# Nanobody substitutions against an Enterobacter hormaechei LuxR-type regulator

The site on this LuxR C-terminal-related transcriptional regulator posed a mixed chemical problem: a strand edge offering backbone hydrogen bonds lay beside aromatic and aliphatic helix side chains, with charged groups nearby. A nanobody had to cover the nonpolar surface while satisfying the polar groups. All structures were modeled, so every effect on binding is a prediction, not a measurement.

Target: CHGVSSSLTSTHLIRDEEDIHHLYEVDPELDFIIAVEQDKLRKKTIQQVKKVKRDYIVLMHEIEANSAVRIDNIIYSSMHFTAHPFQQLMRFYRALRTHSFTRREYDVLKLFHMENHEIAKKLQLSQKTTSTYRVRILEKLNMRSKNILAMTRIKSAIVDQKL

Starting nanobody: QVQLVESGGGLVQAGGSLRLSCAASGSSGRIYYMGWYRQAPGKQRELVAAIDDDGDTEYADSVKGRFTISRDNAKNTVYLQMNSLKPGDTAVYYCNLLIIRRNTMRYYWGQGTQVTVSS

The predicted pose of the binder on its target:
């Protein structure tokens, strides 16, 4: 946590519920960084940050170390950048172009909490086709782990925030 | 797949000079940041010098005026000219690249090259 705290002078770091209660009071020129590890609180935080219509970055353990991606204009970044000043990372985040999931990828992502065969059944796809979509999603997100817990957490952060 | 090849390290007497190179191959994206870090035994890895895609440079205070970073974009290579070397500069030196391809950024690290400065 040492590097994160010292490098965030141009940003507002949100790590717990106390930080959420003061969002409207935050200097409008600061970018929000959401570093909440607990799924339920992270979901609530994203919803609240969206309500104040501020740009934000989500830090996640599920993203491969030393990487970040921009999807639907939201930056999902690793919490684990080896020996890099986080303040400089903000500059590079702004240079990222955005991608979107395809409709079918989005349908699969909505069900990421399920096993592959369950997703296939629900979407009326073969297991092979479903697995192909899952791989494409994981690659677009640059995910570190493919286990069901990581997939549930990433789905929660990306999809479960929809109004 | 990006590969980093570091060279130029070695043993040198105090007051001497070395030039480190780090060449990147296999890149399909734009290199936005190139840097050198070092790690002495028992210490944390620290920034030595960095250069961005606009040519702006950054140096650790302990090396200002002695070290010069430069890049050759045509060769995807970063250099560190190290003059007036001191025993305190002894460390493994790692090159570092930030590559952006469309919506993804990734940092890449070299395997390191040893620099040893004898008194």
């Amino acid at each position: 946590c040492h590097g994160v705290s010292s490098s965030l002078t141009s940003t507002h770091l949100i790590r717990d519920e106390e930080d959420i209660h003061h969002l409207y009071e935050v200097d409008p020129e600061l970018d929000f960084i959401i570093a909440v590890e607990q799924d339920k609180l992270r979901k609530k935080t994203i919803q609240q940050v969206k309500k104040v219509k501020r740009d934000y970055i989500v830090l996640m353990h599920e993203i491969e170390a030393n990487s970040a991606v921009r999807i639907d204009n939201i930056i999902y970044s690793s919490m684990h950048f080896t020996a890099h000043p986080f303040q400089q990372l903000m500059r590079f985040y702004r240079a990222l172009r955005t991608h979107s999931f395809t409709r079918r990828e989005y349908d699969v992502l909505k069900l990421f909490h399920m096993e592959n065969h369950e997703i296939a059944k629900k979407l009326q796809l073969s297991q092979k086709t479903t697995s192909t979509y899952r791989v494409r999603i994981l690659e677009k997100l640059n995910m570190r782990s493919k286990n069901i817990l990581a997939m549930t957490r990433i789905k929660s952060a990306i999809v479960d925030q929809k109004l | 797949q990006v590969q980093l090849v570091e060279s130029g390290g070695g043993l040198v007497q105090a007051g001497g000079s070395l030039r480190l190179s780090c060449a990147a191959s296999g890149s399909s994206g734009r290199i936005y940041y190139m840097g050198w870090y070092r790690q002495a035994p028992g210490k944390q890895r620290e920034l030595v010098a960095a250069i961005d895609d606009d040519g702006d440079t950054e140096y650790a205070d302990s090396v200002k005026g002695r070290f010069t970073i430069s890049r050759d974009n045509a060769k995807n290579t970063v250099y560190l000219q190290m003059n007036s070397l001191k025993p305190g500069d002894t460390a493994v030196y790692y090159c570092n690249l930030l590559i952006i391809r469309r919506n993804t950024m990734r940092y890449y690290w070299g395997q390191g090259t040893q620099v040893t400065v004898s008194s």

Numbering is sequential along each chain. Substitutions refer to the nanobody, and each variant was compared with the working design, the best up to that point.

## 1. Variant p.Thr104Ile + p.Arg106Lys

The CDR3 pair p.Thr104Ile + p.Arg106Lys was predicted to improve binding. Ile104 kept threonine's contact with target Val69 and also reached Asn142. Lys106 stayed against target Ser67, exchanging arginine's hydrogen bond to Asn142 for a salt bridge with Glu64. Added nonpolar contact or charge pairing could have been responsible. Both substitutions entered the working design.

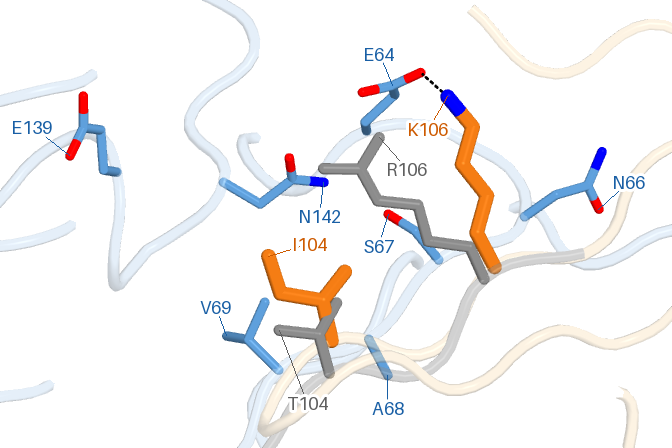
Substitutions p.Thr104Ile + p.Arg106Lys near target Glu64, Ser67, Val69 and Asn142, with old side chains gray, new ones orange and target residues blue. The close-ups each come from a single predicted structure, whose polar contacts are dashed; the text counts only contacts that most of the models share.

## 2. Variant p.Leu98Thr + p.Tyr107Lys

Predicted affinity fell sharply with p.Leu98Thr + p.Tyr107Lys, both in CDR3. Thr98 still met target Phe92. Lys107 retained the backbone bond to target Asn66 and bonded to Gln88, but lost tyrosine's contacts with His84 and Leu89. Replacing a ring with a charged chain probably suited this patch poorly, although neither substitution was isolated.

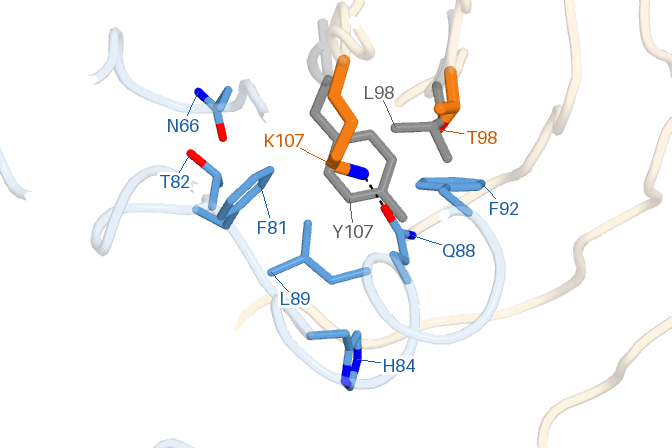
Substitutions p.Leu98Thr + p.Tyr107Lys beside target Phe81, His84, Leu89 and Phe92.

## 3. Variant p.Arg102Gln + p.Ile104Met

Combining p.Arg102Gln + p.Ile104Met in CDR3 left predicted affinity about level, and neither was kept. Gln102 preserved the hydrogen bonds to target Arg97 and His99, while Met104 covered Val69 and Asn142 as isoleucine had. Nanobody Lys106 lost its salt bridge, without an evident net cost.

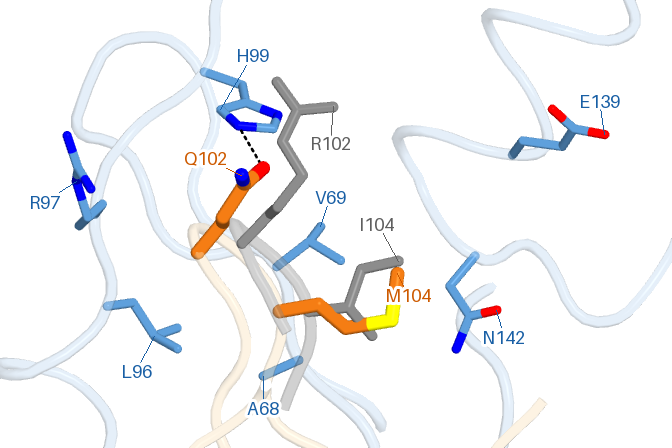
Substitutions p.Arg102Gln + p.Ile104Met near target Val69, Arg97, His99 and Asn142.

## 4. Variant p.Lys106Leu

On its own, p.Lys106Leu was predicted to impair binding. Lysine had paired with target Glu64 and rested against Ser67, whereas leucine only grazed Asn66, Ser67 and Asn142. This polar stretch appeared to favor a long, charged side chain, and lysine stayed.

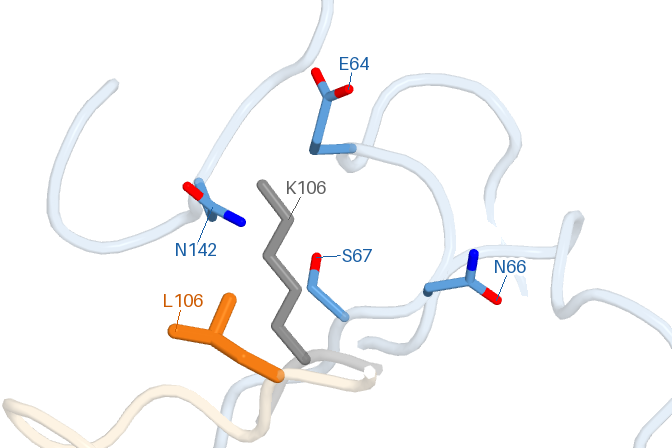
Substitution p.Lys106Leu beside target Glu64, Asn66, Ser67 and Asn142.

## 5. Variant p.Asp54Gly

With p.Asp54Gly in CDR2, predicted affinity rose, and glycine was carried forward. The contacts did not explain the gain: Gly54 made no lasting contact, and the salt bridges from nanobody Asp54 and Asp53 to target Arg91 disappeared. Glycine may have eased the loop's conformation or reduced crowding among its acidic residues.

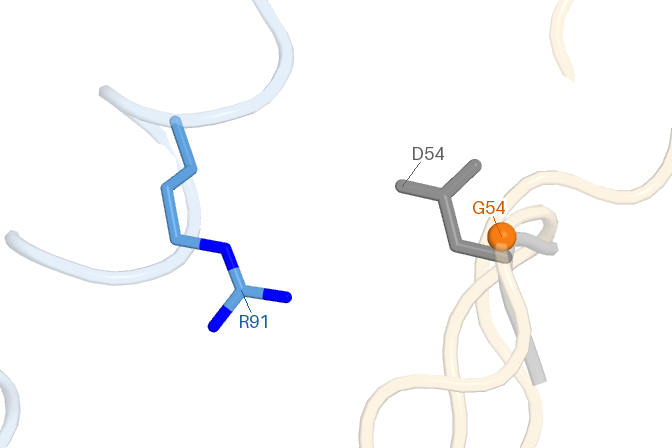
Substitution p.Asp54Gly near target Arg91.

## 6. Variant p.Asn96Lys + p.Lys106Arg

A large drop in predicted affinity followed p.Asn96Lys + p.Lys106Arg in CDR3. Lys96 lost asparagine's hydrogen bond to target His84, and Arg106 lacked the bridge to Glu64. Nanobody Arg102 and Asn103 also lost backbone bonds to target Arg97 and Arg70, suggesting a displaced loop. The cost could not be assigned to either substitution, and both were discarded.

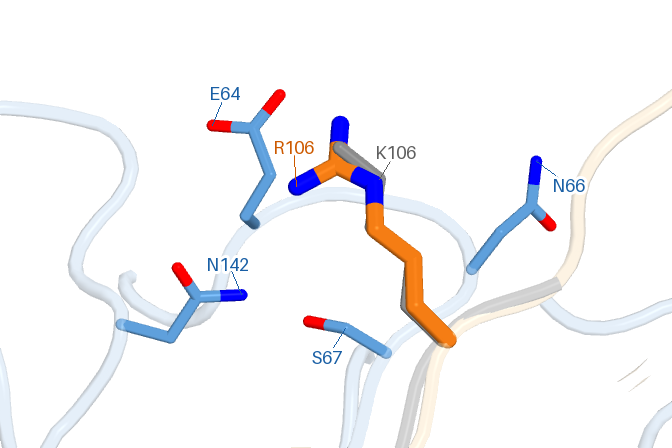
Substitution p.Lys106Arg near target Glu64, Ser67 and Asn142.

## 7. Variant p.Met105Gln

The CDR3 substitution p.Met105Gln was predicted to impair binding severely. Methionine had bonded to the backbone of target Ala68 and nestled among Leu89, Phe92, Tyr93 and Leu96. The variant could not be placed reliably, so its contacts were unknown. Glutamine has a similar length, but burying its polar amide in this hydrophobic pocket was probably costly.

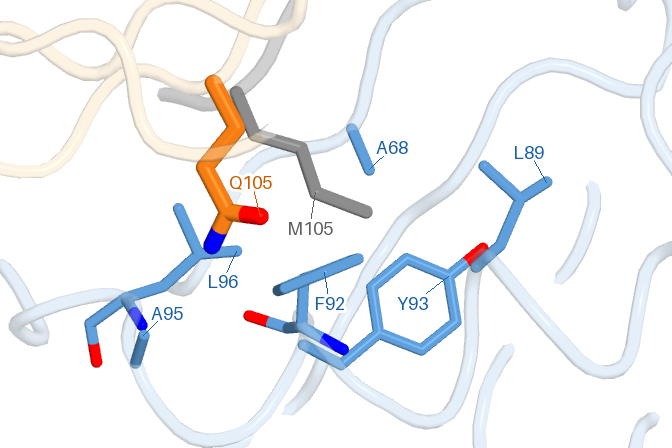
Substitution p.Met105Gln, laid onto the earlier design's pose, among target Leu89, Phe92, Tyr93 and Leu96.

## 8. Variant p.Tyr32Asp

Predicted affinity fell when p.Tyr32Asp was introduced in CDR1. The tyrosine ring had covered target Phe92 and Ala95, but aspartate held no persistent contact, and nanobody Ile100 also parted from Ala95. A short carboxylate seemed a poor match for this nonpolar helix face, so tyrosine remained.

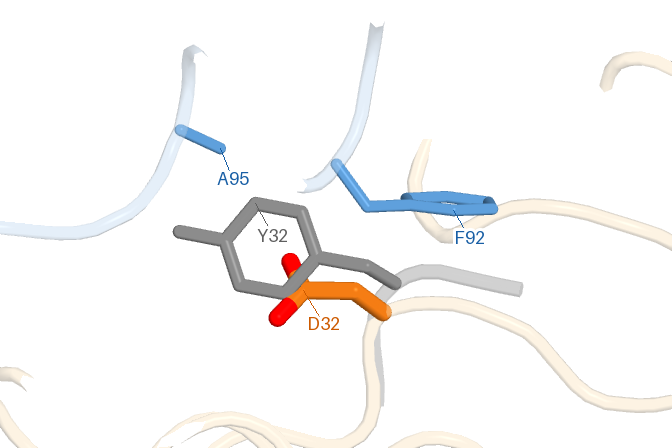
Substitution p.Tyr32Asp beside target Phe92 and Ala95.

## 9. Variant p.Glu58Asp

Shortening a CDR2 side chain through p.Glu58Asp was predicted to impair binding, and glutamate was retained. Both residues carried the same charge and merely brushed target Gln88, so the contacts offered no explanation.

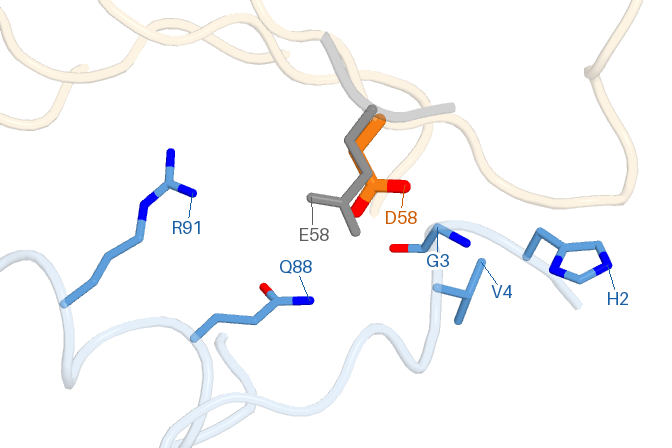
Substitution p.Glu58Asp near target Gln88 and Arg91.

## 10. Variant p.Tyr107Asn

With p.Tyr107Asn, predicted affinity declined. Asparagine kept the backbone bond to target Asn66 but lost the ring's contacts with Phe81 and His84. Backbone bonds from nanobody Arg102 and Asn103 vanished too, suggesting that the ring helped seat the whole loop. The working design was unchanged.

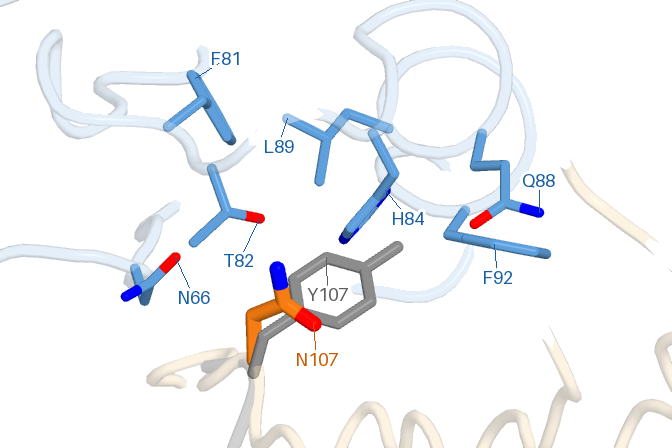
Substitution p.Tyr107Asn near target Asn66, Phe81 and His84.

## 11. Variant p.Tyr107Phe

Removing the hydroxyl through p.Tyr107Phe was predicted to improve binding, and the substitution was adopted. Phenylalanine kept the backbone bond and the contact with target Phe81, left His84, and settled against Asn66, Pro85, Gln88 and Leu89. Together with the lysine and asparagine variants, this suggested that the ring mattered and fitted better without a polar tip.

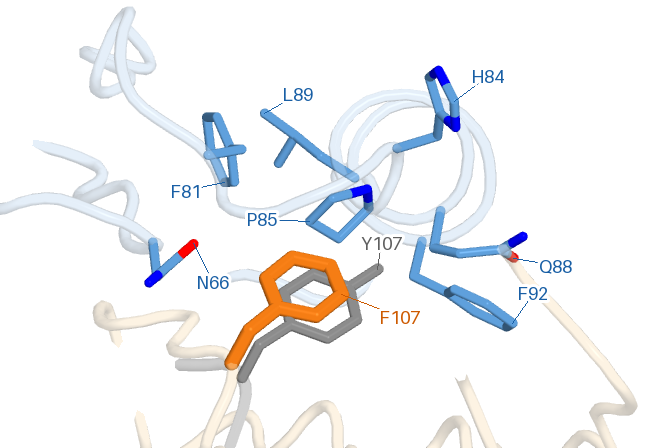
Substitution p.Tyr107Phe among target Phe81, Pro85, Gln88 and Leu89.

## 12. Variant p.Asp53Glu

Predicted affinity hardly moved with p.Asp53Glu in CDR2, and aspartate stayed. It had only skimmed target Phe92, and the longer glutamate found no stable partner, consistent with a peripheral position.

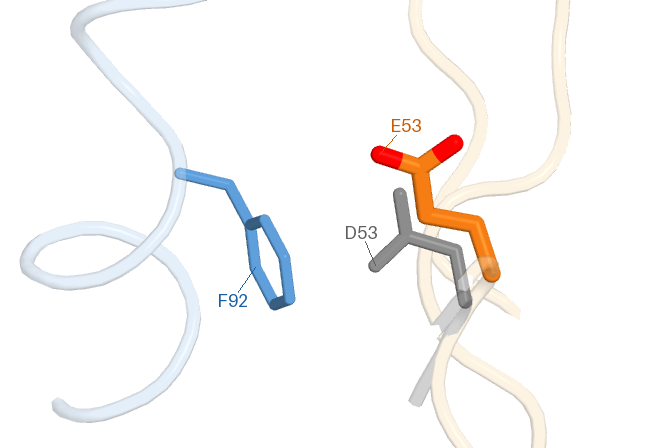
Substitution p.Asp53Glu near target Phe92.

## 13. Variant p.Arg102Gln

Alone, p.Arg102Gln had little effect on predicted binding and was not adopted. Glutamine preserved the backbone bond to target Arg97 and the contact with His99, adding a hydrogen bond to the latter. The positive charge therefore appeared dispensable.

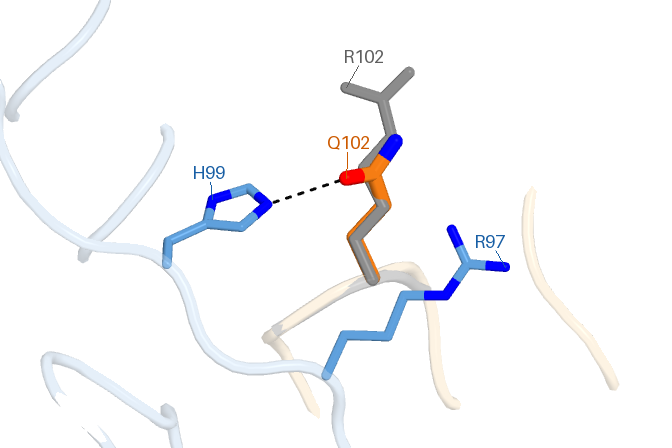
Substitution p.Arg102Gln beside target Arg97 and His99.

## 14. Variant p.Met105Leu

Predicted affinity fell steeply with p.Met105Leu, so methionine remained. Leucine touched target Ala68, Leu89 and Leu96 but no longer reached Phe92 or Tyr93, and nanobody Arg102 lost its hold on Arg97 and His99. Hydrophobicity alone seemed insufficient: the pocket probably also needed methionine's unbranched, flexible reach.

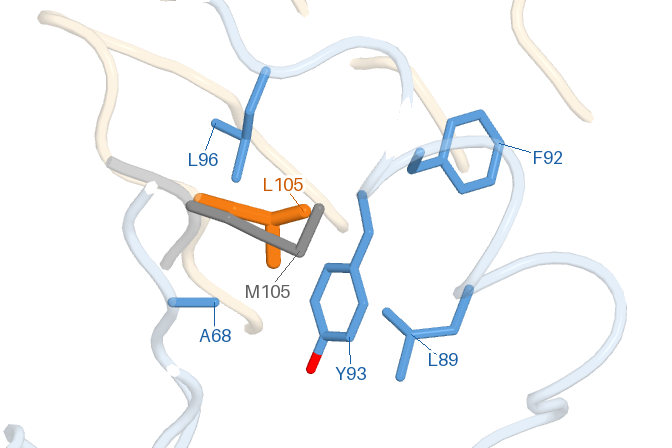
Substitution p.Met105Leu among target Leu89, Phe92, Tyr93 and Leu96.

## 15. Variant p.Asp52Ala

The CDR2 substitution p.Asp52Ala left predicted binding essentially unchanged and was set aside. Alanine gave up the salt bridge to target Arg91 and made only glancing contact with Arg91 and Phe92. The ion pair may have barely repaid the cost of displacing water from its charges.

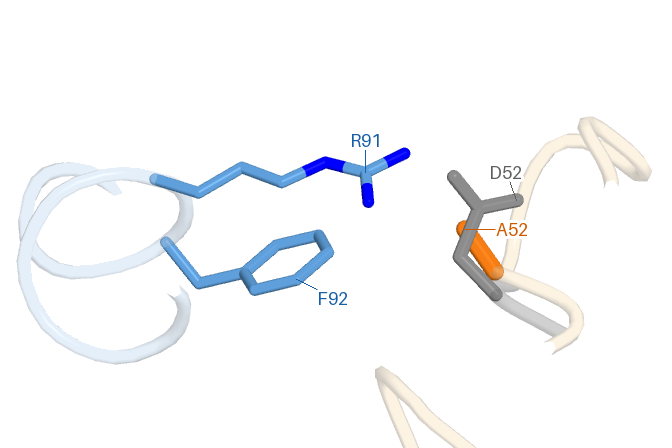
Substitution p.Asp52Ala near target Arg91 and Phe92.

## 16. Variant p.Asp53Phe

No appreciable change in predicted affinity accompanied p.Asp53Phe, which was not kept. The ring lost aspartate's faint contact with target Phe92 and gained no lasting replacement. As with glutamate, added size apparently achieved little here.

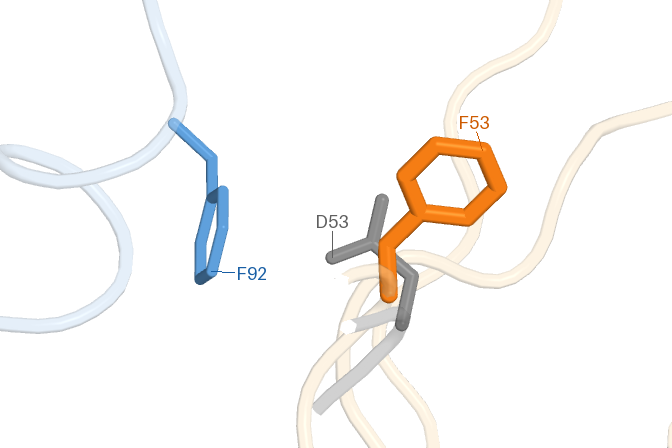
Substitution p.Asp53Phe near target Phe92.

## Final design and target preferences

The best design combined p.Asp54Gly + p.Thr104Ile + p.Arg106Lys + p.Tyr107Phe. Its interface was modeled confidently, and its predicted affinity was far above that of the starting nanobody.

Final nanobody: QVQLVESGGGLVQAGGSLRLSCAASGSSGRIYYMGWYRQAPGKQRELVAAIDDGGDTEYADSVKGRFTISRDNAKNTVYLQMNSLKPGDTAVYYCNLLIIRRNIMKFYWGQGTQVTVSS

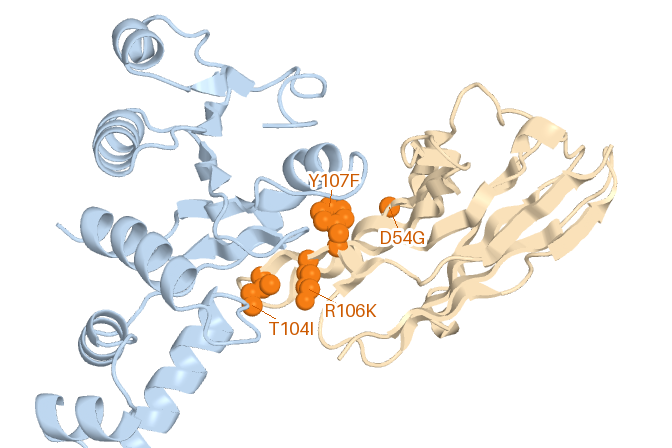
The final complex, with the target pale blue, the nanobody pale orange and side chains differing from the start as orange spheres.

The predictions favored a CDR3 held by backbone bonds to target Asn66, Ala68, Arg70 and Arg97, with nonpolar side chains anchoring it against the helix. They preferred nanobody Met105 in the pocket of target Leu89, Phe92, Tyr93 and Leu96, Phe107 against target Phe81 and Leu89, and Tyr32 in CDR1 over target Phe92 and Ala95. Along the strand, they supported nanobody Lys106 near target Glu64 and accepted isoleucine or methionine at position 104.

In CDR2, the models favored Gly54 and Glu58 and gave little weight to salt bridges with target Arg91. Nanobody positions 52, 53 and 102 tolerated the changes tried. The predictions argued against polar or branched replacements for Met105, loss of the ring at 32 or 107, leucine at 106, and changes that loosened the CDR3 backbone from the target.